# An antibody Fv at a glutamine-bearing loop of HapK

A glutamine in a loop between two helices marks this site on HapK, a REDY-like protein from Pseudomonadota. Its amide can both donate and accept hydrogen bonds, and it lies between a hydrophobic patch and a pair of acidic residues. All structures and changes in binding described here come from computation, not from measurement.

Target sequence: MSAKTIIVFFNLKSTTDESQYLQWAKESDLPTVNTLSSVSSFEVFKGISIFGQDKPSPWDYFEVIHIDSADAFLNDIQTDEMQKIVEQFQSFAEDAHFIVTENILTA

Starting Fv: VH: EVQLVESGGGLVQPKGSLKLSCAASGFNFLFVAMNWVRQAPGKGLEWVARIINGLEGIVTYYADSVKDRFTISRDDSQSMLYLQMNNLKTEDTAMYYCVRGLFSYWGQGTSVTVSS VL: DIQMTQSPASLSASVGETVTITCRASGNIKNKLAWFQQKQGKSPQLLVYNANKLADGVPSRFSGSGSGTQYSLKINSLQPEDFGSYYCQHHDDPPFTFGGGTKLEIK

Structure prediction before any mutation:
């Protein structure tokens, strides 16, 4: 019932090979999370720059996860498969922030 | 490796109280639902309680048989699960298991005996 | 609350035989059904979740099936280590009730 959007900001660890992270994300993270019945979409964005400034993005990557039901999502991630995905993400990333948001204004 | 270690069981008189603990390791405790399941001697399994960090705060669930007498809680900074049991009855006598998530990992259990 | 009716209550079979244990739910549990094995003096172990998905490390001779209110656990080519008690459980909405159990004895 309670739709949410989780926005994740993170950097790769200095020891992470970016091509290995991207391959894992493409082959494991995105397919697994996008098949969860509680997830309507899951996308990964590469930080490029601060708009209007000659400065790099303060974060390497952003994730946007649209969730149809909070309770269903919390149950979907309790499987051993999803717990493994979470652990693998943590092996690549540092300084990750998981921000729970709600769409309160829409056209 | 996932490990769940229960403690705090023992012999207690009816109407007494007891607090069970479960030390968890080998996984990210914060994102995981935790449960207590019990088994009376020679009997089947009975789910007791569940706690999960929801998107807008902690959510708890209890079996009707223990509601208002038992309180499940967690300390995420220490990866600890607890069960506070008050007003104990002889029918609460059981092995109590700490159980992760969708019941994929079980501890060894801690024994609670409620007897006068 | 959903009641789980498990049958048979006890079962004897020889090594090499195929056995089936059944579980009926009093209402639709949306395939959110698990099977557990418990050997004497040990903690239960998850065999199957979501009706037909094998847990990690479980031999392929175990299989789950069913939908709606009717579910089964099948053990092909029974081995000596398979004796013990088996329980079904729904994991849709709390309370997460268990079946009464099936004691499997090897002839």
């Amino acid at each position: 019932m309670s739709a949410k959007t989780i926005i994740v900001f993170f950097n790769l660890k200095s020891t992470t090979d970016e091509s290995q992270y991207l391959q894992w994300a493409k082959e494991s993270d995105l397919p697994t999370v996008n098949t969860l019945s509680s997830v309507s979409s899951f996308e990964v964005f590469k930080g490029i720059s601060i708009f209007g400034q000659d400065k790099p993005s303060p974060w390497d990557y952003f994730e946007v996860i649209h969730i149809d039901s909070a309770d269903a999502f919390l149950n979907d991630i309790q499987t051993d498969e999803m717990q493994k995905i979470v652990e693998q993400f943590q092996s690549f990333a540092e300084d990750a922030h998981f921000i729970v948001t709600e769409n309160i204004l829409t056209a | 490796e996932v490990q769940l270690v229960e403690s705090g069981g023992g012999l207690v008189q009816p109407k007494g109280s007891l607090k069970l603990s479960c030390a968890a390791s080998g996984f990210n405790f914060l994102f995981v639902a935790m449960n207590w399941v019990r088994q009376a001697p020679g009997k089947g399994l009975e789910w007791v309680a569940r706690i999960i960090n929801g998107l807008e705060g902690i959510v708890t669930y209890y079996a009707d048989s223990v509601k208002d007498r038992f309180t499940i809680s967690r300390d995420d900074s220490q990866s600890m699960l607890y069960l506070q049991m008050n007003n104990l009855k002889t029918e609460d006598t059981a092995m109590y298991y700490c159980v992760r998530g969708l019941f994929s990992y079980w501890g060894q259990g801690t024994s609670v005996t409620v007897s006068s | 609350d959903i009641q789980m009716t498990q049958s048979p209550a006890s079962l004897s079979a020889s090594v090499g035989e195929t056995v089936t244990i059944t579980c009926r739910a009093s209402g639709n549990i949306k395939n959110k059904l698990a099977w557990f094995q418990q050997k004497q003096g040990k903690s239960p172990q998850l065999l199957v979740y979501n009706a037909n998905k094998l847990a990690d490390g479980v031999p392929s001779r175990f299989s789950g099936s069913g939908s709606g209110t009717q579910y089964s656990l099948k053990i092909n080519s029974l081995q000596p280590e398979d004796f013990g008690s088996y329980y079904c459980q729904h994991h849709d909405d709390p309370p997460f009730t268990f079946g009464g159990g099936t004691k499997l004895e090897i002839k």

The prefixes H: and L: mark the antibody's heavy and light chains, and residues without a prefix belong to HapK. Numbering is sequential along each chain. Each variant is built on, and compared with, the template, meaning the best design so far.

In the starting model, the glutamine, Gln78, hydrogen-bonds to the backbone of H:Phe31 and H:Ala33. H:Arg50 bonds to Asn75, while H:Arg100 and H:Ser104 share Asp80. H:Ile52 and H:Leu55 rest against Leu74.

## The loops around Gln78

Variant 1 combines H:Val32Ile, H:Ile52Val and H:Tyr105Phe and is about level with the template by the score. The longer side chain at H:32 settles against Gln83, while the shorter one at H:52 leaves Leu74. H:105 loses a marginal contact with Asp80, and H:Leu102 gains a main-chain hydrogen bond with Gln78. Gains and losses may cancel, and the template stays unchanged.

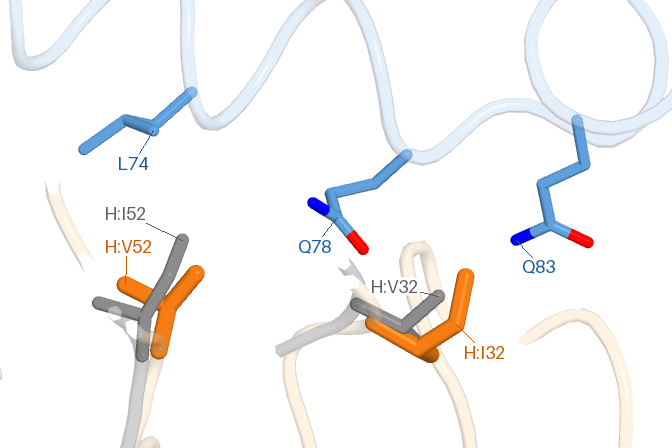
H:Val32Ile and H:Ile52Val near Leu74, Gln78 and Gln83, with old side chains in gray, new ones in orange and target residues in blue. Dashes in these pictures mark polar contacts in a single prediction; the description keeps to bonds found in a majority of the models.

Variant 2, with H:Gly101Arg, L:Asp56Glu and L:Asp92Glu, is strongly disfavored by the calculation. No reliable complex emerges, so any explanation rests on the old contacts. H:Gly101 in CDR-H3 just grazes Gln78, where an arginine may not fit. The light-chain changes keep their negative charges, including the one at L:56 that lies close to Asp80.

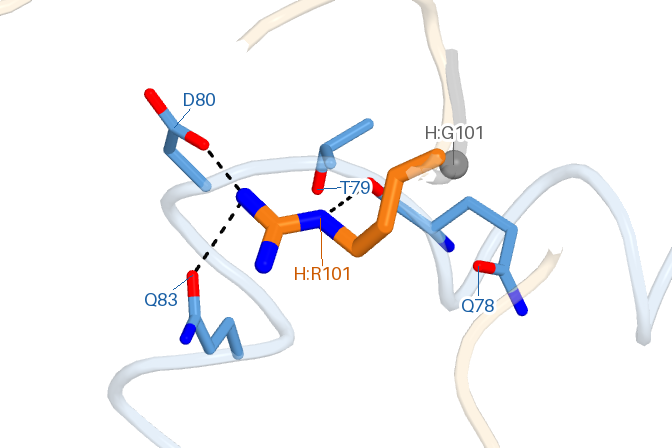
H:Gly101Arg beside Gln78, Thr79, Asp80 and Gln83.

H:Asn28His, H:Phe31Val and L:Asp92Val make up variant 3, which is expected to be a weaker binder. Its placement on HapK is uncertain. In the template, H:28 and L:92 only brush Gln90 and Asn75, respectively, and H:31 bonds to Gln78 through backbone atoms that valine also has. These contacts do not explain the decline.

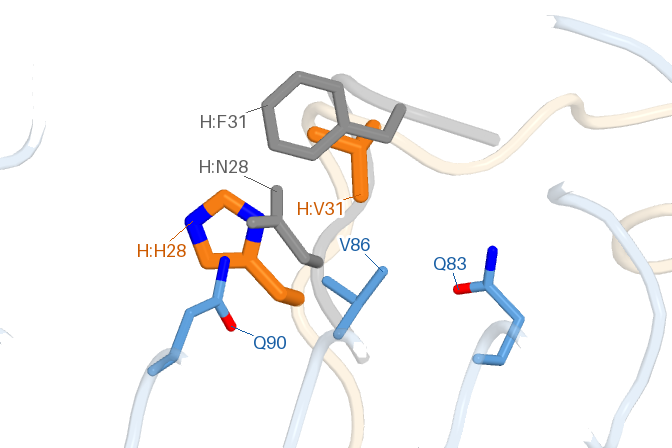
H:Phe31Val and H:Asn28His near Gln83, Val86 and Gln90.

In variant 4, H:Leu102Tyr and L:Pro94Ala are together expected to hurt considerably. H:Leu102 lies against Gln78, whereas L:Pro94 has no consistent contact with the target. The larger ring might be hard to accommodate among this template's loops, but the model gives no dependable arrangement in which to check.

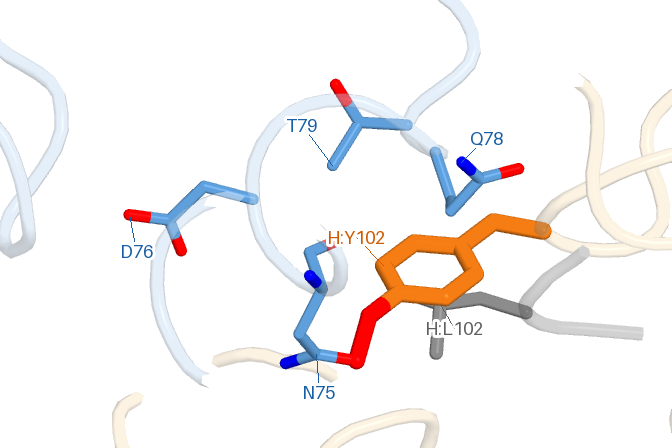
H:Leu102Tyr with Asn75, Asp76, Gln78 and Thr79.

Variant 5 pairs H:Ala33Thr with L:Lys32Arg and is far inferior by the score. The Fv finds no well-defined position. H:Ala33 in CDR-H1 both touches Gln78 and bonds to it through the backbone, so a branched threonine could crowd a close fit. L:Lys32, which only skims Asp76, seems the less likely cause.

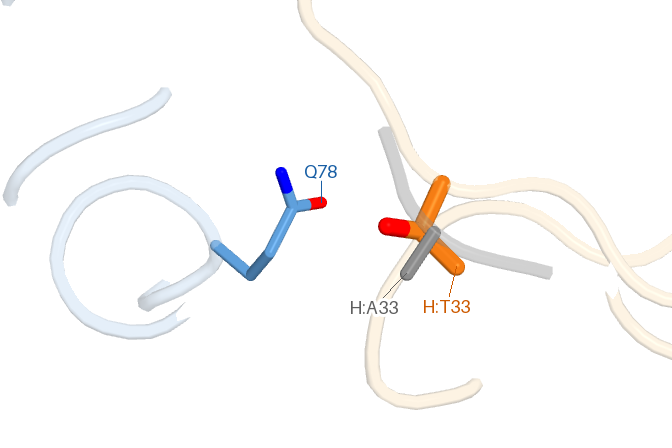
H:Ala33Thr next to Gln78.

## CDR-H2 and the Leu74 surface

With H:Arg50Glu, H:Ile52Gln and H:Gly101Ile, variant 6 is expected to be a much weaker binder. Its binding mode is unresolved, and each change offers a possible reason. Glutamate cannot donate a hydrogen bond to Asn75 as arginine can, glutamine brings a polar group to Leu74, and isoleucine adds bulk beside Gln78.

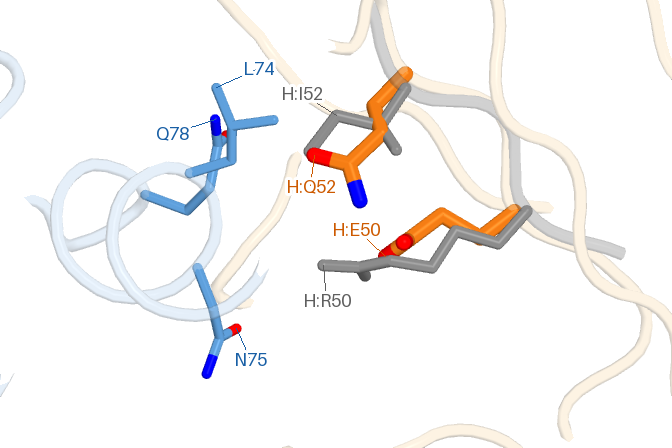
H:Ile52Gln and H:Arg50Glu facing Leu74, Asn75 and Gln78.

Variant 7 carries H:Val32Met, H:Leu55Phe and L:Pro94Ala and is favored by the calculation. H:Phe55 keeps the leucine's contacts with Lys4, Ala70, Leu74 and Val100, and also reaches Ile6, Ile67 and Phe73. A broad aromatic ring plausibly suits this mostly nonpolar patch. H:Met32 packs against Gln83, which valine scarcely reached, and L:94 stays away from the target. The contributions cannot be separated, and all three changes enter the template.

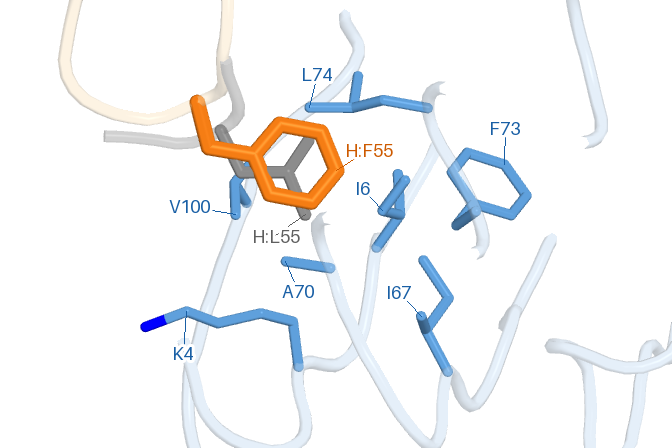
H:Leu55Phe among Lys4, Ile6, Ile67, Ala70, Phe73, Leu74 and Val100.

## CDR-H3 and the stretch from Asn75 to Asp80

Variant 8 introduces H:Phe31Lys, H:Leu102Tyr and H:Tyr105Phe, and is superior by the score. The Fv shifts on the target. H:Tyr102 hydrogen-bonds to Asn75 and Asp76 and rests on Thr79, replacing leucine's contact with Gln78. H:Lys31 lies against Gln83 instead of bonding to Gln78, and H:Phe105 makes no lasting contact.

H:Met32 now extends over Thr79 and Asp80, and H:Ala33 bonds to the main chain of Gln78. H:Ile52 leaves Leu74, and H:Phe55 leaves Lys4. The tyrosine and L:Ala94 also occur together in variant 4, so their effect appears to depend on the surrounding residues. This variant becomes the template.

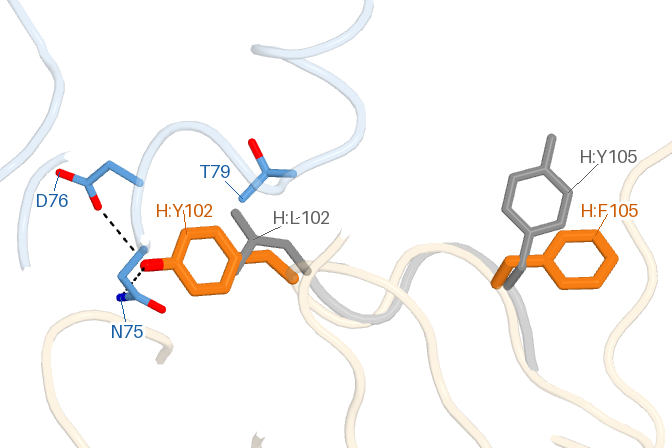
H:Leu102Tyr and H:Tyr105Phe with Asn75, Asp76 and Thr79, the old binder superposed on the new pose.

H:Arg100Lys, H:Gly101Arg and H:Ser104Leu, combined in variant 9, are expected to hurt greatly. No credible complex is predicted. In the template, H:Arg100 forms a salt bridge with Asp80 and H:Ser104 hydrogen-bonds to it. Lysine keeps the charge but lacks arginine's forked geometry, and leucine has no hydroxyl. Crowding at H:101, beside Gln78 and Thr79, may add to the loss.

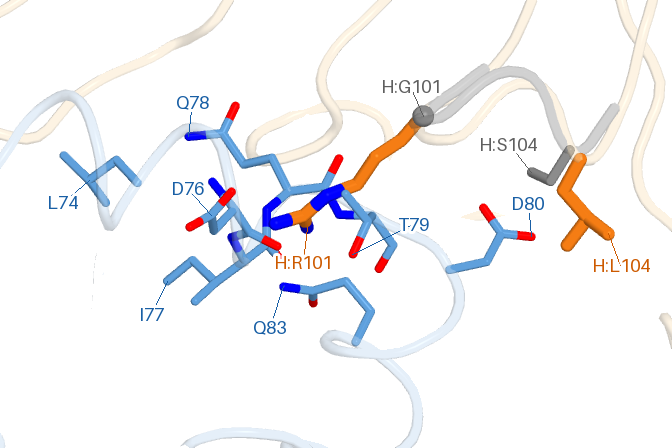
H:Gly101Arg and H:Ser104Leu near Gln78, Thr79 and Asp80, the variant superposed on the template's pose.

Variant 10, with H:Tyr102Pro and L:Tyr49Met, is inferior by the score. Proline still touches Thr79 but makes neither of the tyrosine's hydrogen bonds, and the framework residue L:49 loses its slight contact with Glu81. Proline's short reach and rigid backbone may suit CDR-H3 poorly, although the light-chain change could also be responsible.

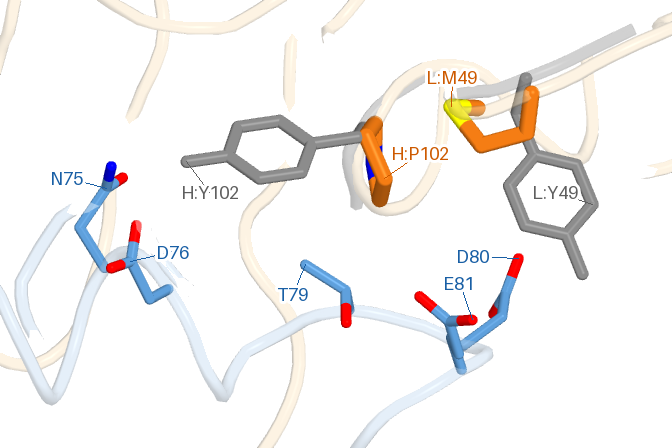
H:Tyr102Pro and L:Tyr49Met with Asn75, Asp76, Thr79, Asp80 and Glu81.

The calculation heavily disfavors variant 11, which carries H:Arg50Gly and H:Ser104Arg. The model cannot place it with confidence. Glycine removes the side chain that bonds to Asn75. An arginine at H:104 complements Asp80 in charge, but may be too long for a position where serine already sits against the aspartate.

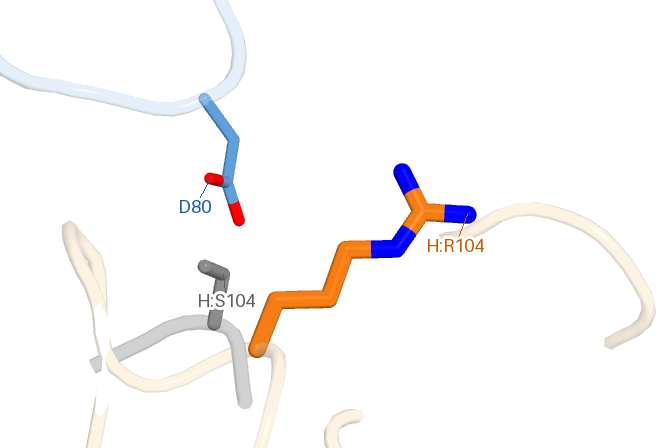
H:Ser104Arg beside Asp80.

## CDR-H1 and CDR-H2 along the Gln78 loop

Variant 12 joins H:Met32Ile to H:Asn53Pro and is expected to be a far weaker binder. Methionine spans Gln78, Thr79, Asp80 and Gln83, whereas isoleucine keeps only Gln83. Proline, which has no backbone NH, loses the bond from H:53 to Gln78. The Fv moves, and H:Ile52 and H:Ala33 regain their starting contacts. H:Ala33 gives up its bond to the Gln78 main chain, H:Ile52 leaves Asn75, and H:Phe55 loses a backbone bond to Asp71. Together, the changes seem to undo the seating reached in variant 8.

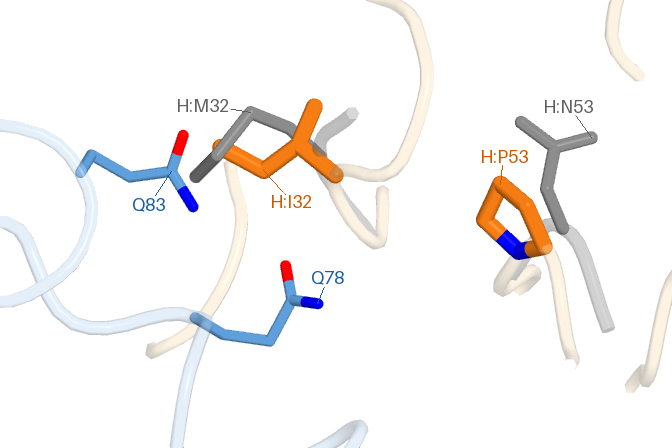
H:Met32Ile and H:Asn53Pro with Gln78 and Gln83, the old binder superposed on the new pose.

For variant 13, H:Asn53Ser, H:Phe55Ser and H:Ser104Leu are expected to hurt substantially. The predicted complex is too uncertain to read. Serine at H:55 probably cannot cover Ala70 and Val100 as the ring does, and leucine at H:104 again offers Asp80 no hydrogen bond. The H:53 bond to Gln78 uses the backbone, so the effect of serine there is unclear.

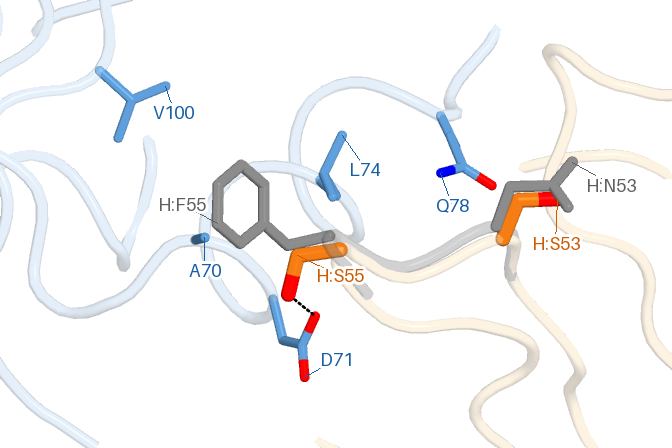
H:Phe55Ser and H:Asn53Ser near Ala70, Asp71, Leu74, Gln78 and Val100.

Variant 14 contains H:Asn53Gln, H:Arg100Phe and H:Gly101Ala and is markedly inferior by the score. The salt bridge to Asp80 disappears, H:53 loses its bond to Gln78, and H:Ala101 only brushes that residue. As the Fv shifts, H:Met32 lifts off Gln78, Thr79 and Asp80. Starting contacts return, from the backbone of H:31 and H:33 to Gln78 and from H:55 to Lys4, but apparently do not compensate.

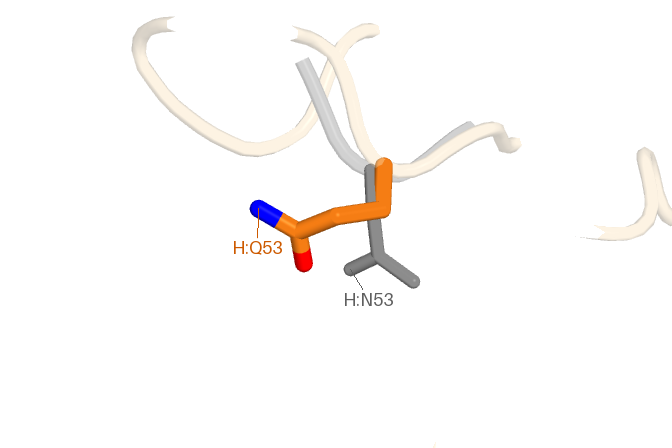
H:Asn53Gln, the old binder superposed on the new pose, with no target residue near enough to be drawn.

## The light-chain edge and the heavy-chain center

H:Met32Leu, H:Ile52Glu and L:Tyr49Ile define variant 15, which is strongly disfavored by the calculation. No clear binding mode results. Leucine is shorter and more branched than methionine and may not follow the loop from Gln78 to Gln83. Glutamate puts a charge where H:Ile52 packs against Asn75, with Asp71 nearby. L:Tyr49 has only a faint contact with Glu81 to lose.

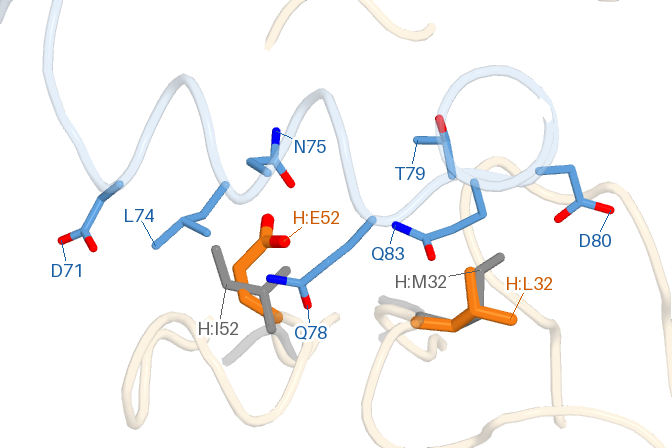
H:Met32Leu and H:Ile52Glu near Asp71, Asn75, Gln78, Asp80 and Gln83, the variant superposed on the template's pose.

Variant 16, with H:Arg50Ile and L:Tyr49Phe, is expected to be a much weaker binder. Its position on HapK is again uncertain. Isoleucine cannot supply the hydrogen bond to Asn75, while phenylalanine merely removes a hydroxyl at the rim near Glu81. The missing arginine is the likelier cause, in line with variants 6 and 11.

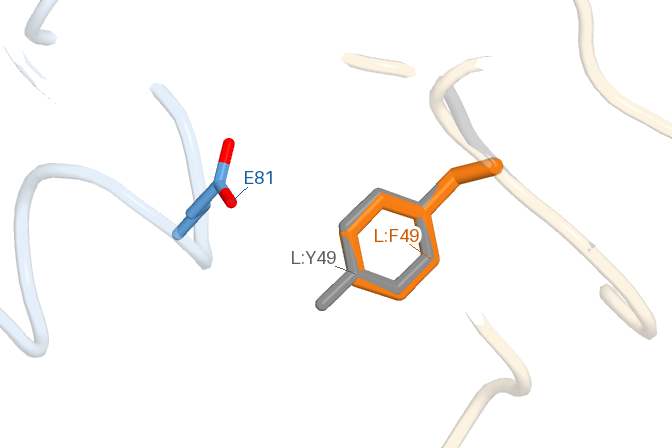
L:Tyr49Phe beside Glu81, the variant superposed on the template's pose.

Variant 17 combines H:Tyr102Met with L:Tyr49Phe and is expected to be a stronger binder. Methionine keeps the contact with Thr79 but gives up the bonds to Asn75 and Asp76. L:Phe49 now packs against Glu81, and H:Arg50 adds a bond to the backbone of Asn75. The tyrosine's hydrogen bonds thus appear dispensable, and their loss alone is unlikely to explain variant 10. A flexible methionine may let its neighbors settle closer, though neither change is tested alone. Both are kept.

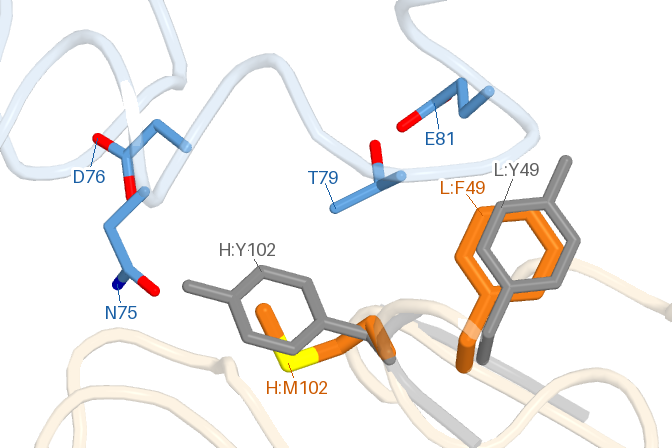
H:Tyr102Met and L:Tyr49Phe with Asn75, Asp76, Thr79 and Glu81.

## The resulting interface

Variant 17 is the best design overall, far superior to the start by the score, and its interface is predicted with confidence. It carries H:Phe31Lys, H:Val32Met, H:Leu55Phe, H:Leu102Met, H:Tyr105Phe, L:Tyr49Phe and L:Pro94Ala.

Final Fv: VH: EVQLVESGGGLVQPKGSLKLSCAASGFNFLKMAMNWVRQAPGKGLEWVARIINGFEGIVTYYADSVKDRFTISRDDSQSMLYLQMNNLKTEDTAMYYCVRGMFSFWGQGTSVTVSS VL: DIQMTQSPASLSASVGETVTITCRASGNIKNKLAWFQQKQGKSPQLLVFNANKLADGVPSRFSGSGSGTQYSLKINSLQPEDFGSYYCQHHDDAPFTFGGGTKLEIK

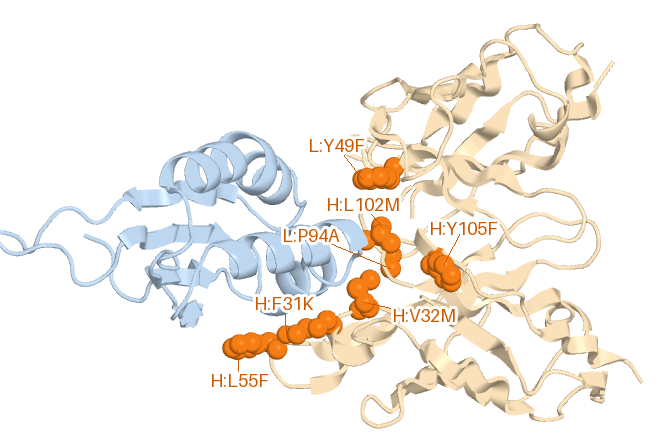
The whole final complex, with HapK in pale blue, the Fv in pale orange and side chains that differ from the start as orange spheres.

The predictions favor a binder that holds Gln78 through backbone hydrogen bonds, from H:Ala33 and H:Asn53, with a long, unbranched methionine at H:32 lying along the loop to Gln83. Polar anchors flank this center: H:Arg50 for Asn75, and H:Arg100 with the small hydroxyl-bearing H:Ser104 for Asp80.

Nonpolar side chains supply further packing, with H:Phe55 over Ala70 and Val100, H:Ile52 against Asn75, H:Met102 on Thr79 and L:Phe49 on Glu81. At the rim, the final model pairs L:Lys53 with Glu81 and L:Asp56 with Lys84, while L:Lys32 bonds to the Thr35 backbone and L:Asp92 to Ser37.

The calculation disfavors every variant that replaces either anchoring arginine, H:Ser104 or H:Asn53, or enlarges H:Ala33 or H:Gly101. It also disfavors those with a polar residue at H:52 or H:55, a branched one in place of H:Met32, or proline at H:102. Because every variant combines several changes, these preferences remain inferences about the individual positions.